Biochemist: The target is the bacterial plasmid maintenance system killer protein: MIRTIKHTGLKRLFERDETKGLPADKIKRIKAILFALETATSPEQLNLFPGARVHPLKGDLKGYWSASVSGNWRIIFRYDEGDVYDVDLVDYH

The starting binder is a nanobody, numbered sequentially along its chain: QLQLVESGGGLVQAGGSMRLSCAASRNIINILMGWHRQAPGKQRELVAKIHDTRTDYADSVKGRFTISRDNTKNTVYLQMNSLKVEDTAVYYCAARDPSRVRTYWGQGTQVTVSS

A model of the two together, with the target as the first chain:
Amino acid sequence: MIRTIKHTGLKRLFERDETKGLPADKIKRIKAILFALETATSPEQLNLFPGARVHPLKGDLKGYWSASVSGNWRIIFRYDEGDVYDVDLVDYH
Amino acid sequence: QLQLVESGGGLVQAGGSMRLSCAASRNIINILMGWHRQAPGKQRELVAKIHDTRTDYADSVKGRFTISRDNTKNTVYLQMNSLKVEDTAVYYCAARDPSRVRTYWGQGTQVTVSS
Repeated sequence: MIRTIKHTGLKRLFERDETKGLPADKIKRIKAILFALETATSPEQLNLFPGARVHPLKGDLKGYWSASVSGNWRIIFRYDEGDVYDVDLVDYH
Repeated sequence: QLQLVESGGGLVQAGGSMRLSCAASRNIINILMGWHRQAPGKQRELVAKIHDTRTDYADSVKGRFTISRDNTKNTVYLQMNSLKVEDTAVYYCAARDPSRVRTYWGQGTQVTVSS
């Protein structure tokens, strides 16, 4: 279950169904990933989305997981025993 | 399509209790159910959500409100205790269906807390 969302645009979409501050062509996939995170029992369940390539992060983002949205855009999050924290949307070039 | 109908709102004195109900038109077993509220001139905010045995609450209602559900009746409840004037709002039931990637909203029920 998602407990906290760091990204303001994701929080707006998740809580109020508003799309401001998000890439318009990625809204459907972003929303699908967020809804899957609400019920996920593991981060690897997001690999049901084609090309998500779910994996843990290292270094400064140790404890985070990554799921690809498209191109270099990723949803990252911390996962602990069915709970999801600090959900963010990032663009890695 | 999923239809949601809220009931149980009305006028209540501060310190009082009220229970809201949300009847769903179909099975809600795999659906994340929630309650949101909107006070006049404010943005809609999440109050509580439930999926399976997991629940989450807004900090402003923790310890006062309880979300629960009855899957055999396709119904979600919000028990509101120790009500405050600040709890005055229209309360909306919400259903998040991950298979359809869609949020369904009820029409809302007014809760008014008088001092």

Structural biologist: Every structure here is a model, and every statement about binding is a prediction drawn from the modeled interface, not a measurement.

Biochemist: What happens with Ile50→Val and Arg96→Ser in the binder?

Structural biologist: Computed binding goes down, so the start remains the running best. In CDR3, Arg96 forms a salt bridge with target Glu38, hydrogen-bonds to the Phe14 backbone and lies against Phe14 and Phe35. The short serine keeps only the Phe35 contact. Either residue at CDR2 position 50 just grazes target Met1, so losing arginine is the likelier cause, though neither swap is isolated.

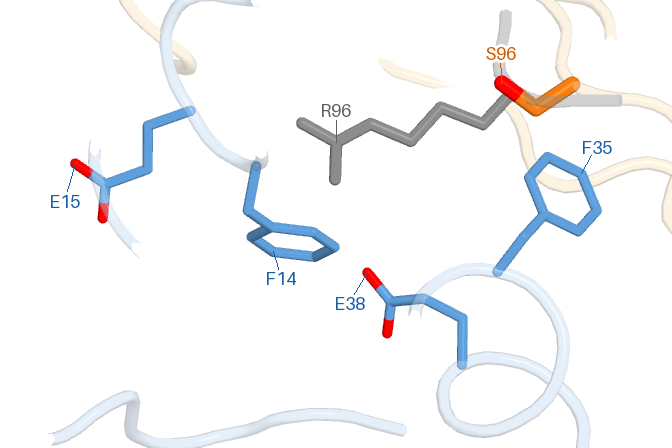
Arg96→Ser near target Phe14, Phe35 and Glu38, with the old side chain gray, the new one orange and target residues blue. In every panel, a dashed line is a polar contact in that particular model; a bond that most other predictions lack is treated as absent in the text.

Biochemist: How about Lys49→Val, Pro98→Asn and Arg102→Met?

Structural biologist: Predicted binding is far weaker, and the mutant cannot be placed reliably. In the running best, CDR2's Lys49 pairs with target Glu38, touches Met1 and hydrogen-bonds to the Ile2 backbone. In CDR3, Pro98 rests on target Phe35, which Arg102 only brushes. Valine lacks lysine's reach and charge, a plausible cost, but the other swaps may contribute.

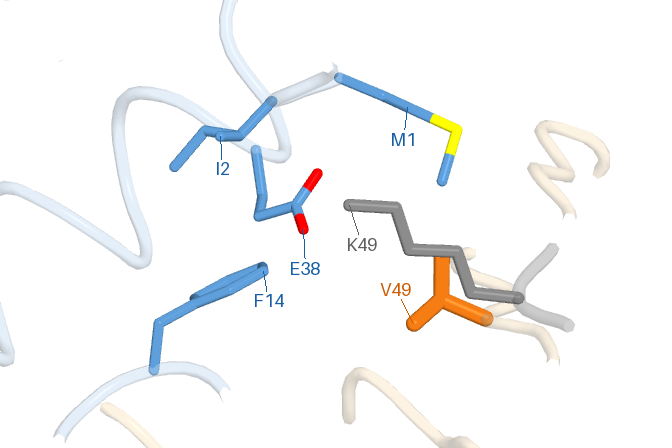
Lys49→Val beside target Met1, Ile2, Phe14 and Glu38.

Biochemist: And Arg54→Leu alone?

Structural biologist: That swap is predicted to weaken binding greatly, leaving no dependable pose. Arg54, in CDR2, makes a salt bridge with target Asp83, hydrogen-bonds to the Glu81 backbone and lies against Met1 and Gly82. Leucine can supply neither polar interaction, which suggests they outweigh any repulsion from nearby target Arg3.

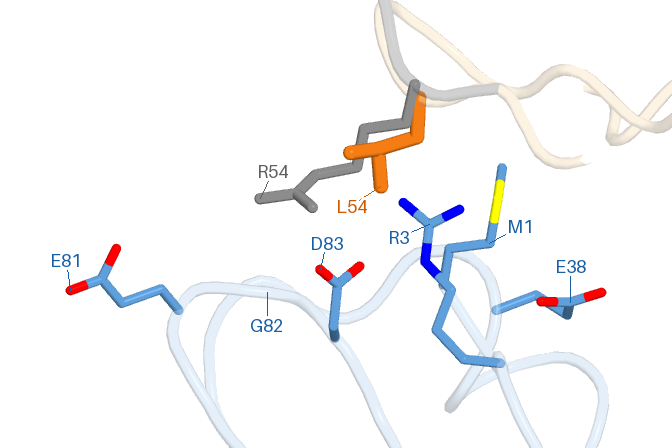
Arg54→Leu laid onto the earlier pose, near target Met1, Arg3, Glu81 and Asp83.

Biochemist: What do His51→Tyr and Asp97→Thr do?

Structural biologist: Computed binding is about the same, and neither is kept. Tyrosine at CDR2 position 51 rests on target Thr39 as histidine does, while binder position 97 still skims target Phe35. New contacts appear elsewhere, including binder Arg44 against target Arg16, without an evident benefit.

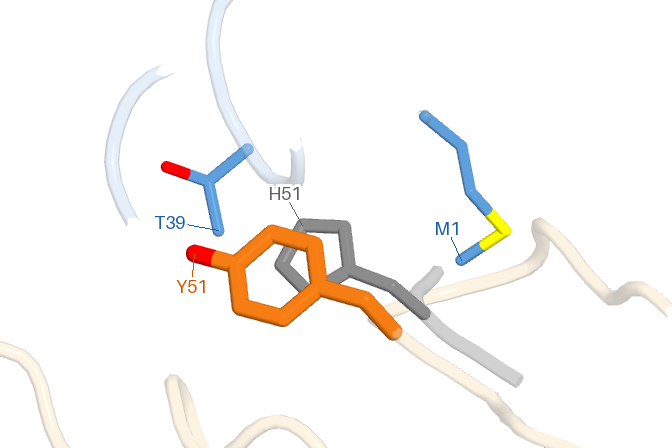
His51→Tyr beside target Met1 and Thr39.

Biochemist: What about His51→Ser, Arg54→Val and Arg102→Trp?

Structural biologist: Computed binding goes down sharply, with no trustworthy pose to inspect. Valine cannot reproduce Arg54's bridge to target Asp83, serine offers target Thr39 less surface, and tryptophan adds bulk near target Phe35. Losing Arg54 could suffice, judging by the leucine mutant.

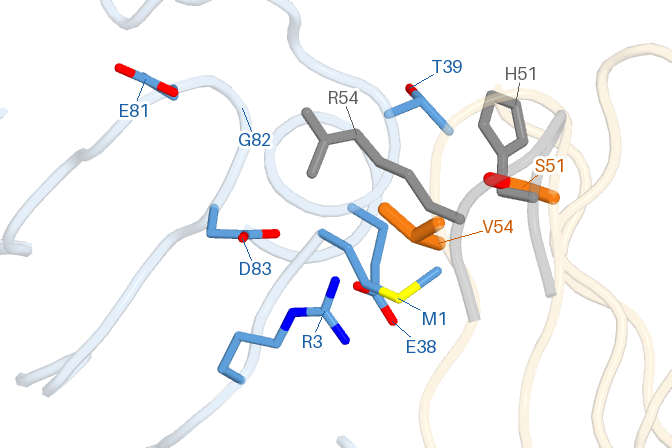
Arg54→Val and His51→Ser laid onto the earlier pose, near target Met1, Thr39 and Asp83.

Biochemist: And His51→Gln with Arg54→Met?

Structural biologist: Predicted binding is again much weaker, and the binder's placement is uncertain. Methionine is long and flexible but uncharged, so length alone seems insufficient opposite target Asp83. Glutamine also removes the ring beside target Thr39, an effect that cannot be separated here.

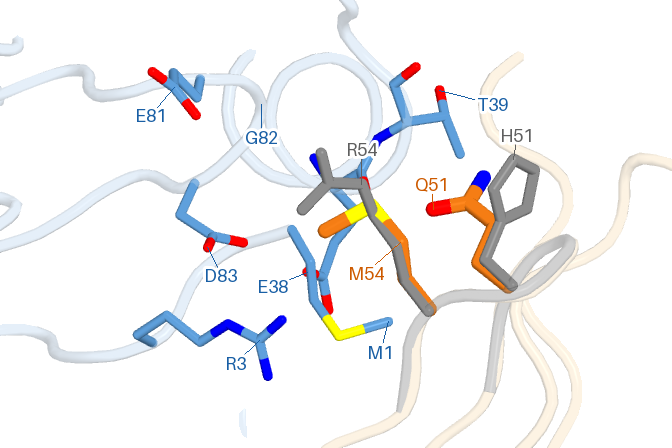
Arg54→Met and His51→Gln laid onto the earlier pose, near target Thr39, Glu81 and Asp83.

Biochemist: How does the mutant with Ile31→Leu, His51→Tyr and Arg100→Gly fare?

Structural biologist: Computed binding goes up, making it the running best. CDR1 position 31 has no stable target contact before or after, and Tyr51 still meets target Thr39. Gly100 in CDR3 lightly touches target Lys31, Ala32 and Phe35, where arginine has no lasting contact. Binder Leu32 gains target Phe35, while binder Val101 stops packing against target Lys31 and Ala32. Removing a bulky positive residue may suit this lysine-bearing helix, but no single swap can take the credit.

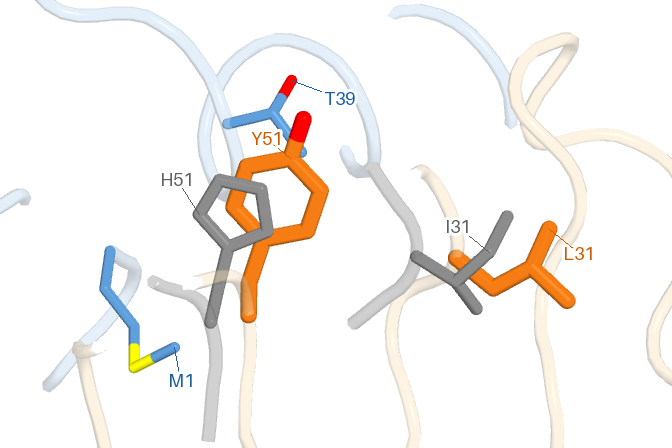
His51→Tyr and Ile31→Leu, shown with target Met1 and Thr39.

Biochemist: From there, what do Tyr51→Glu and Thr103→Tyr do?

Structural biologist: Together they are predicted to weaken binding greatly. Glu51 still touches target Thr39. In CDR3, Tyr103 settles against target Asp17 and Lys31, which threonine scarcely reaches, and hydrogen-bonds to the Phe14 backbone. These contacts don't explain the drop, though a negative charge at binder position 51 might be unwelcome near target Glu38.

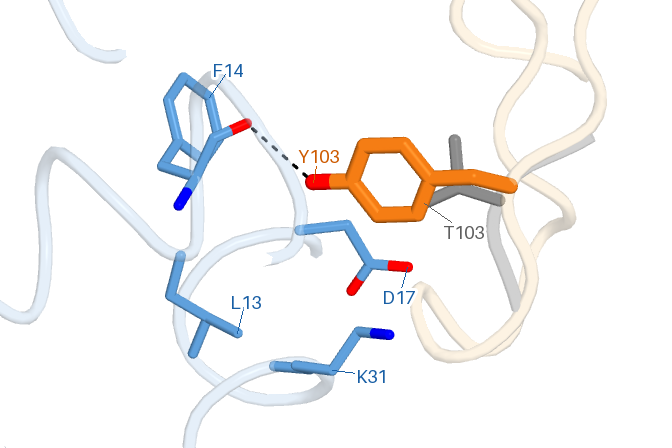
Thr103→Tyr among target Leu13, Phe14, Asp17 and Lys31.

Biochemist: What about Leu32→His with Arg54→His?

Structural biologist: Predicted binding is far weaker, and no reliable pose emerges. CDR1's Leu32 lies against target Phe35 and Glu38, where a more polar ring may fit poorly. At binder position 54, histidine is shorter than arginine and mostly neutral, so it probably cannot maintain the bridge to target Asp83.

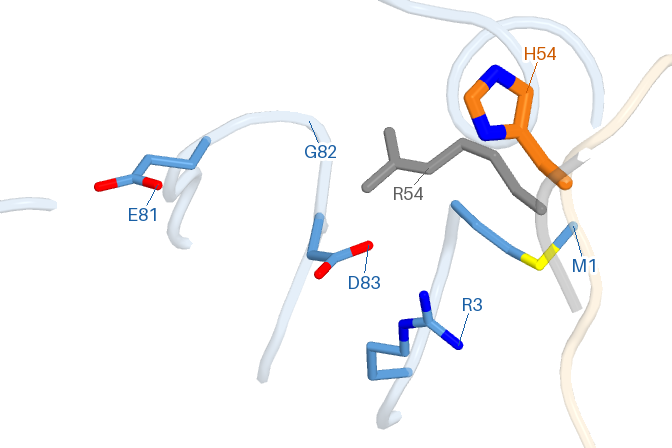
Arg54→His near target Met1, Arg3, Gly82 and Asp83.

Biochemist: And Arg54→His with Pro98→Phe and Val101→Asp?

Structural biologist: Computed binding goes down steeply, again without a credible pose. In the running best, Pro98 grazes target Phe35, while Val101 touches target Lys28 and hydrogen-bonds through its backbone to target Lys31. An acid might suit those lysines, but losing Arg54 could mask any benefit.

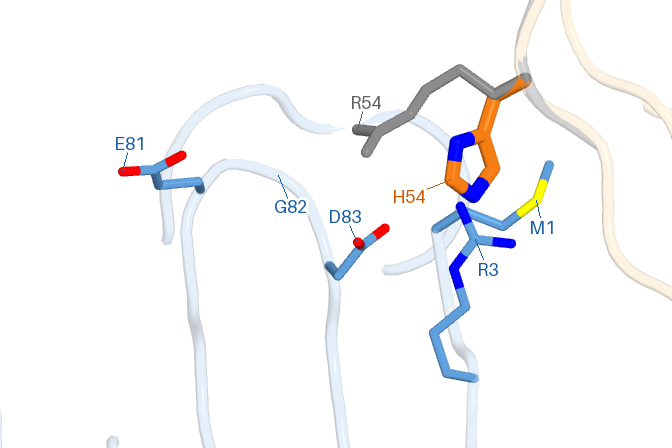
Arg54→His laid onto the earlier pose, beside target Met1, Gly82 and Asp83.

Biochemist: What does Val101→Glu do by itself?

Structural biologist: Predicted binding is stronger, and this mutant becomes the running best. Glutamate stays against target Lys28 and adds a salt bridge to it, while the backbone hydrogen bond to target Lys31 disappears. Charge pairing is a reasonable explanation, although binder Leu32 also gains target Phe14, and framework Trp105 gains target Asp17.

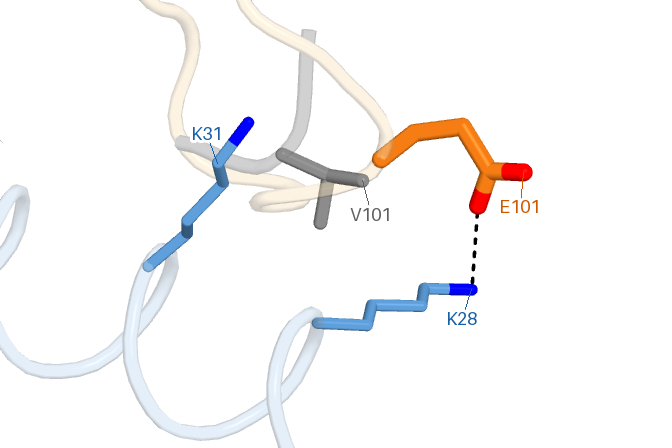
Val101→Glu beside target Lys28 and Lys31.

Biochemist: How about Leu32→His with Asp97→Leu?

Structural biologist: This pair is predicted to weaken binding substantially. His32 keeps target Phe35 and Glu38 but trades Phe14 for Thr39. The binder's framework residues His36, Arg44 and Leu46 also lose their packing against target Glu15, Arg16 and Phe14, respectively. Binder position 97 stays marginal, so the likelier problem is replacing the hydrophobic leucine beside the target's phenylalanines.

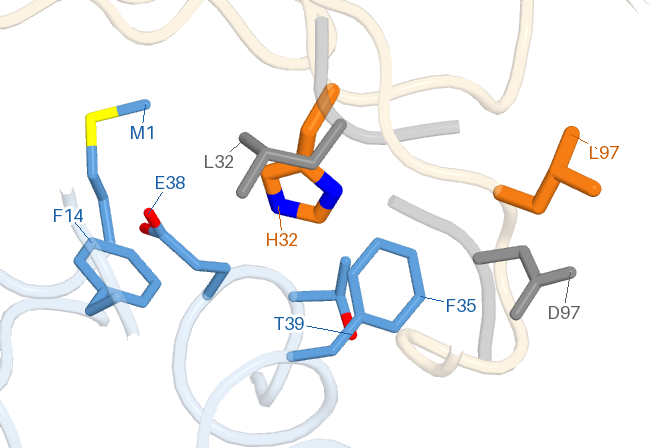
Leu32→His and Asp97→Leu with target Phe14, Phe35, Glu38 and Thr39.

Biochemist: And Asp97→Leu with Ser99→Tyr?

Structural biologist: Computed binding is essentially unchanged, so the running best stands. Both CDR3 positions remain peripheral, 97 by target Phe35 and 99 by target Lys28 and Ala32. Tolerance of Leu97 here points toward His32 as the previous mutant's problem. Binder Glu101 loses its bridge to target Lys28, however, so that bridge may be dispensable or offset by binder Tyr51 reaching target Phe35.

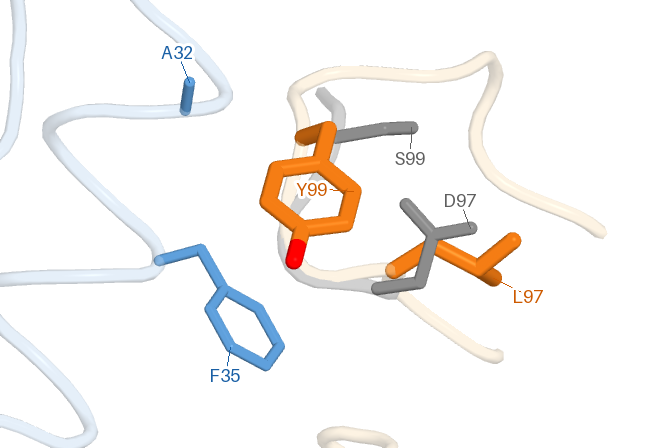
Ser99→Tyr and Asp97→Leu near target Ala32 and Phe35.

Biochemist: What happens with Leu31→Met?

Structural biologist: Predicted binding holds about level, and leucine stays. Either side chain only skims target Phe35, so exchanging these similarly sized hydrophobic residues probably alters little buried surface.

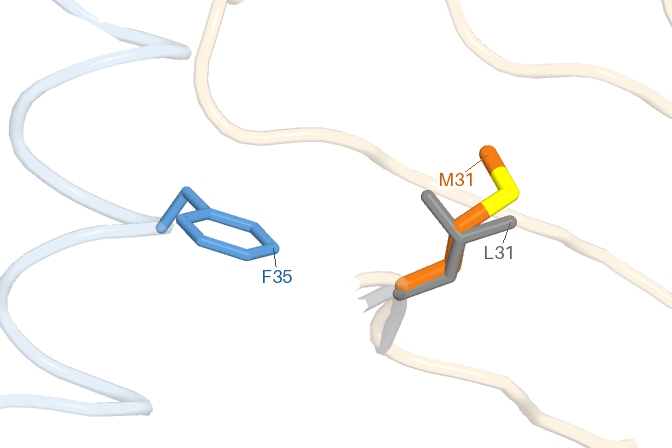
Leu31→Met beside target Phe35.

Biochemist: And Leu31→Tyr with Gly100→Asp?

Structural biologist: Computed binding goes down a long way. Tyr31 loses the light touch on target Phe35, and Asp100 loses glycine's on target Lys28, Lys31 and Ala32. Binder Arg54 also loses a hydrogen bond to the target's Gly82 backbone. The loop may need glycine's small size or flexibility more than an extra acid, though tyrosine's bulk could also be responsible.

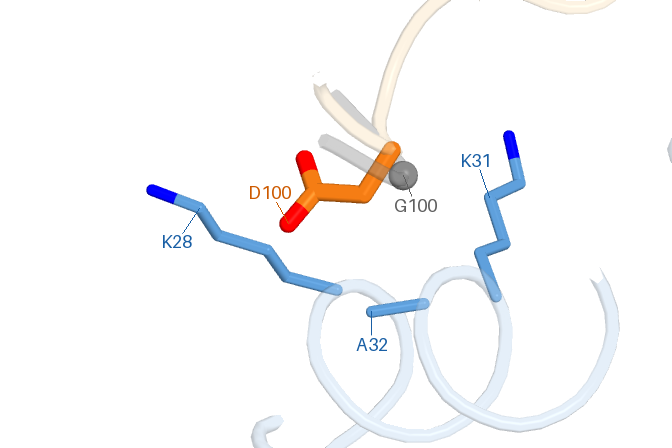
Gly100→Asp near target Lys28, Lys31 and Ala32.

Biochemist: What about Asn30→Ser, Gly100→Arg and Glu101→Gln?

Structural biologist: Predicted binding is much weaker. Neutral Gln101 gives up the bridge to target Lys28 and lies against Ala32 and Phe35 instead. Binder positions 30 and 100 lose their faint contacts, and Leu32 leaves target Phe14 and Phe35. A more positive CDR3 plausibly suits the target's lysines poorly, but the swaps are not separated.

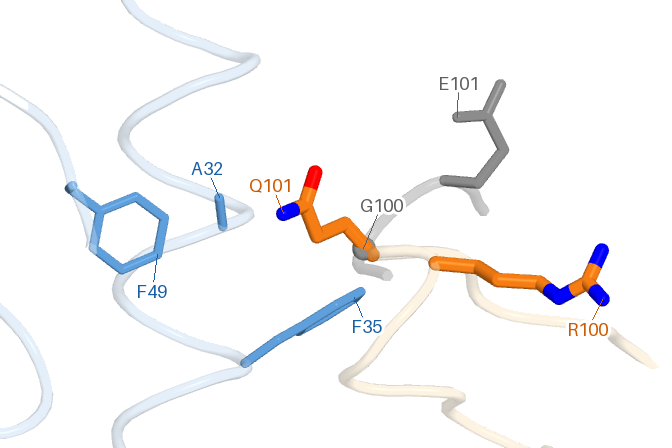
Glu101→Gln and Gly100→Arg with target Ala32, Phe35 and Phe49, the old binder laid onto the new pose.

Biochemist: How do Arg54→Trp, Thr55→Ala and Gly100→Ala fare?

Structural biologist: They are predicted to weaken binding severely, leaving the pose unresolved. Tryptophan cannot replace arginine's charge opposite target Asp83. Binder Thr55 hydrogen-bonds to target Arg3 through its backbone, which alanine could in principle preserve, and Ala100 adds a methyl group near the target helix. Losing Arg54 is again the leading suspect.

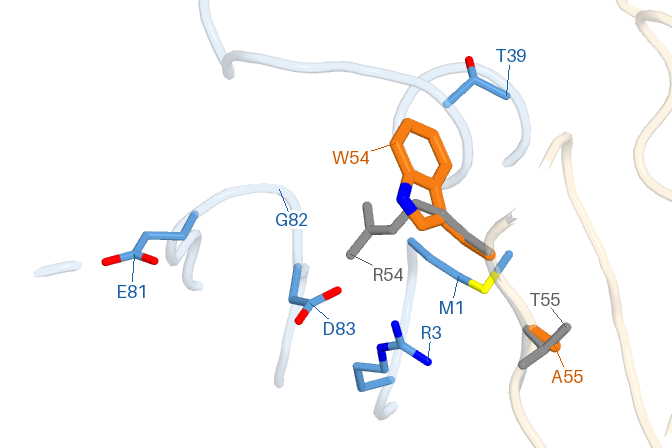
Arg54→Trp and Thr55→Ala laid onto the earlier pose, near target Met1, Arg3 and Asp83.

Biochemist: What do Pro98→Gly and Thr103→Tyr do?

Structural biologist: Computed binding goes up, and both swaps are kept. Tyr103 exchanges threonine's hydrogen bond to target Lys31 for packing against Leu13, Asp17 and Lys31. Gly98 loosens proline's contact with target Phe35 but may let the loop adjust around the broad ring. Neither swap is isolated, though Tyr103's presence here suggests that Glu51 is the liability in their earlier pairing.

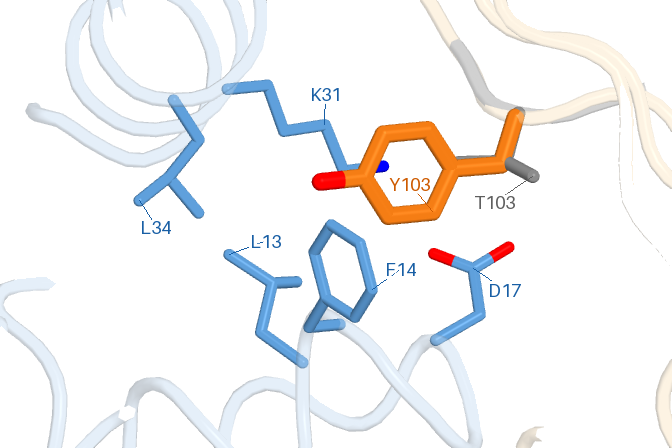
Thr103→Tyr among target Leu13, Phe14, Asp17, Lys31 and Leu34.

Biochemist: Which design is best overall?

Structural biologist: That last mutant, whose predicted binding is far stronger than the start's. It carries Ile31→Leu, His51→Tyr, Pro98→Gly, Arg100→Gly, Val101→Glu and Thr103→Tyr: QLQLVESGGGLVQAGGSMRLSCAASRNIINLLMGWHRQAPGKQRELVAKIYDTRTDYADSVKGRFTISRDNTKNTVYLQMNSLKVEDTAVYYCAARDGSGERYYWGQGTQVTVSS

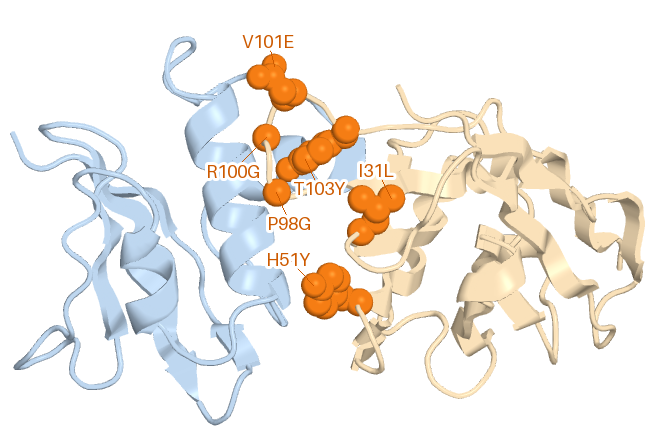
The final complex, with the target pale blue, the binder pale orange and side chains that differ from the start as orange spheres.

Biochemist: So what does this target want from a binder?

Structural biologist: The predictions favor matched charges in CDR2: Arg54 facing target Asp83, Lys49 facing target Glu38, and Asp56 facing target Arg3. Arg54 has the firmest support, while Asp56 is never varied. They also favor hydrophobic Leu32 against target Phe14 and Phe35, and the long Arg96 reaching the target's Phe14 backbone. Further along CDR3, they favor an acid at 101 opposite target Lys28 and, on the evidence of combined swaps, glycines at 98 and 100 with an aromatic ring at 103. Framework residues complete the interface along target Glu15 to Asp17.

Binder positions 31, 97 and 99 tolerate some variation, and 51 accepts histidine or tyrosine. The predictions argue against replacing Arg54 and, less certainly, against removing Lys49 or Arg96, or placing histidine at 32, an acid at 51 or a charged side chain at 100.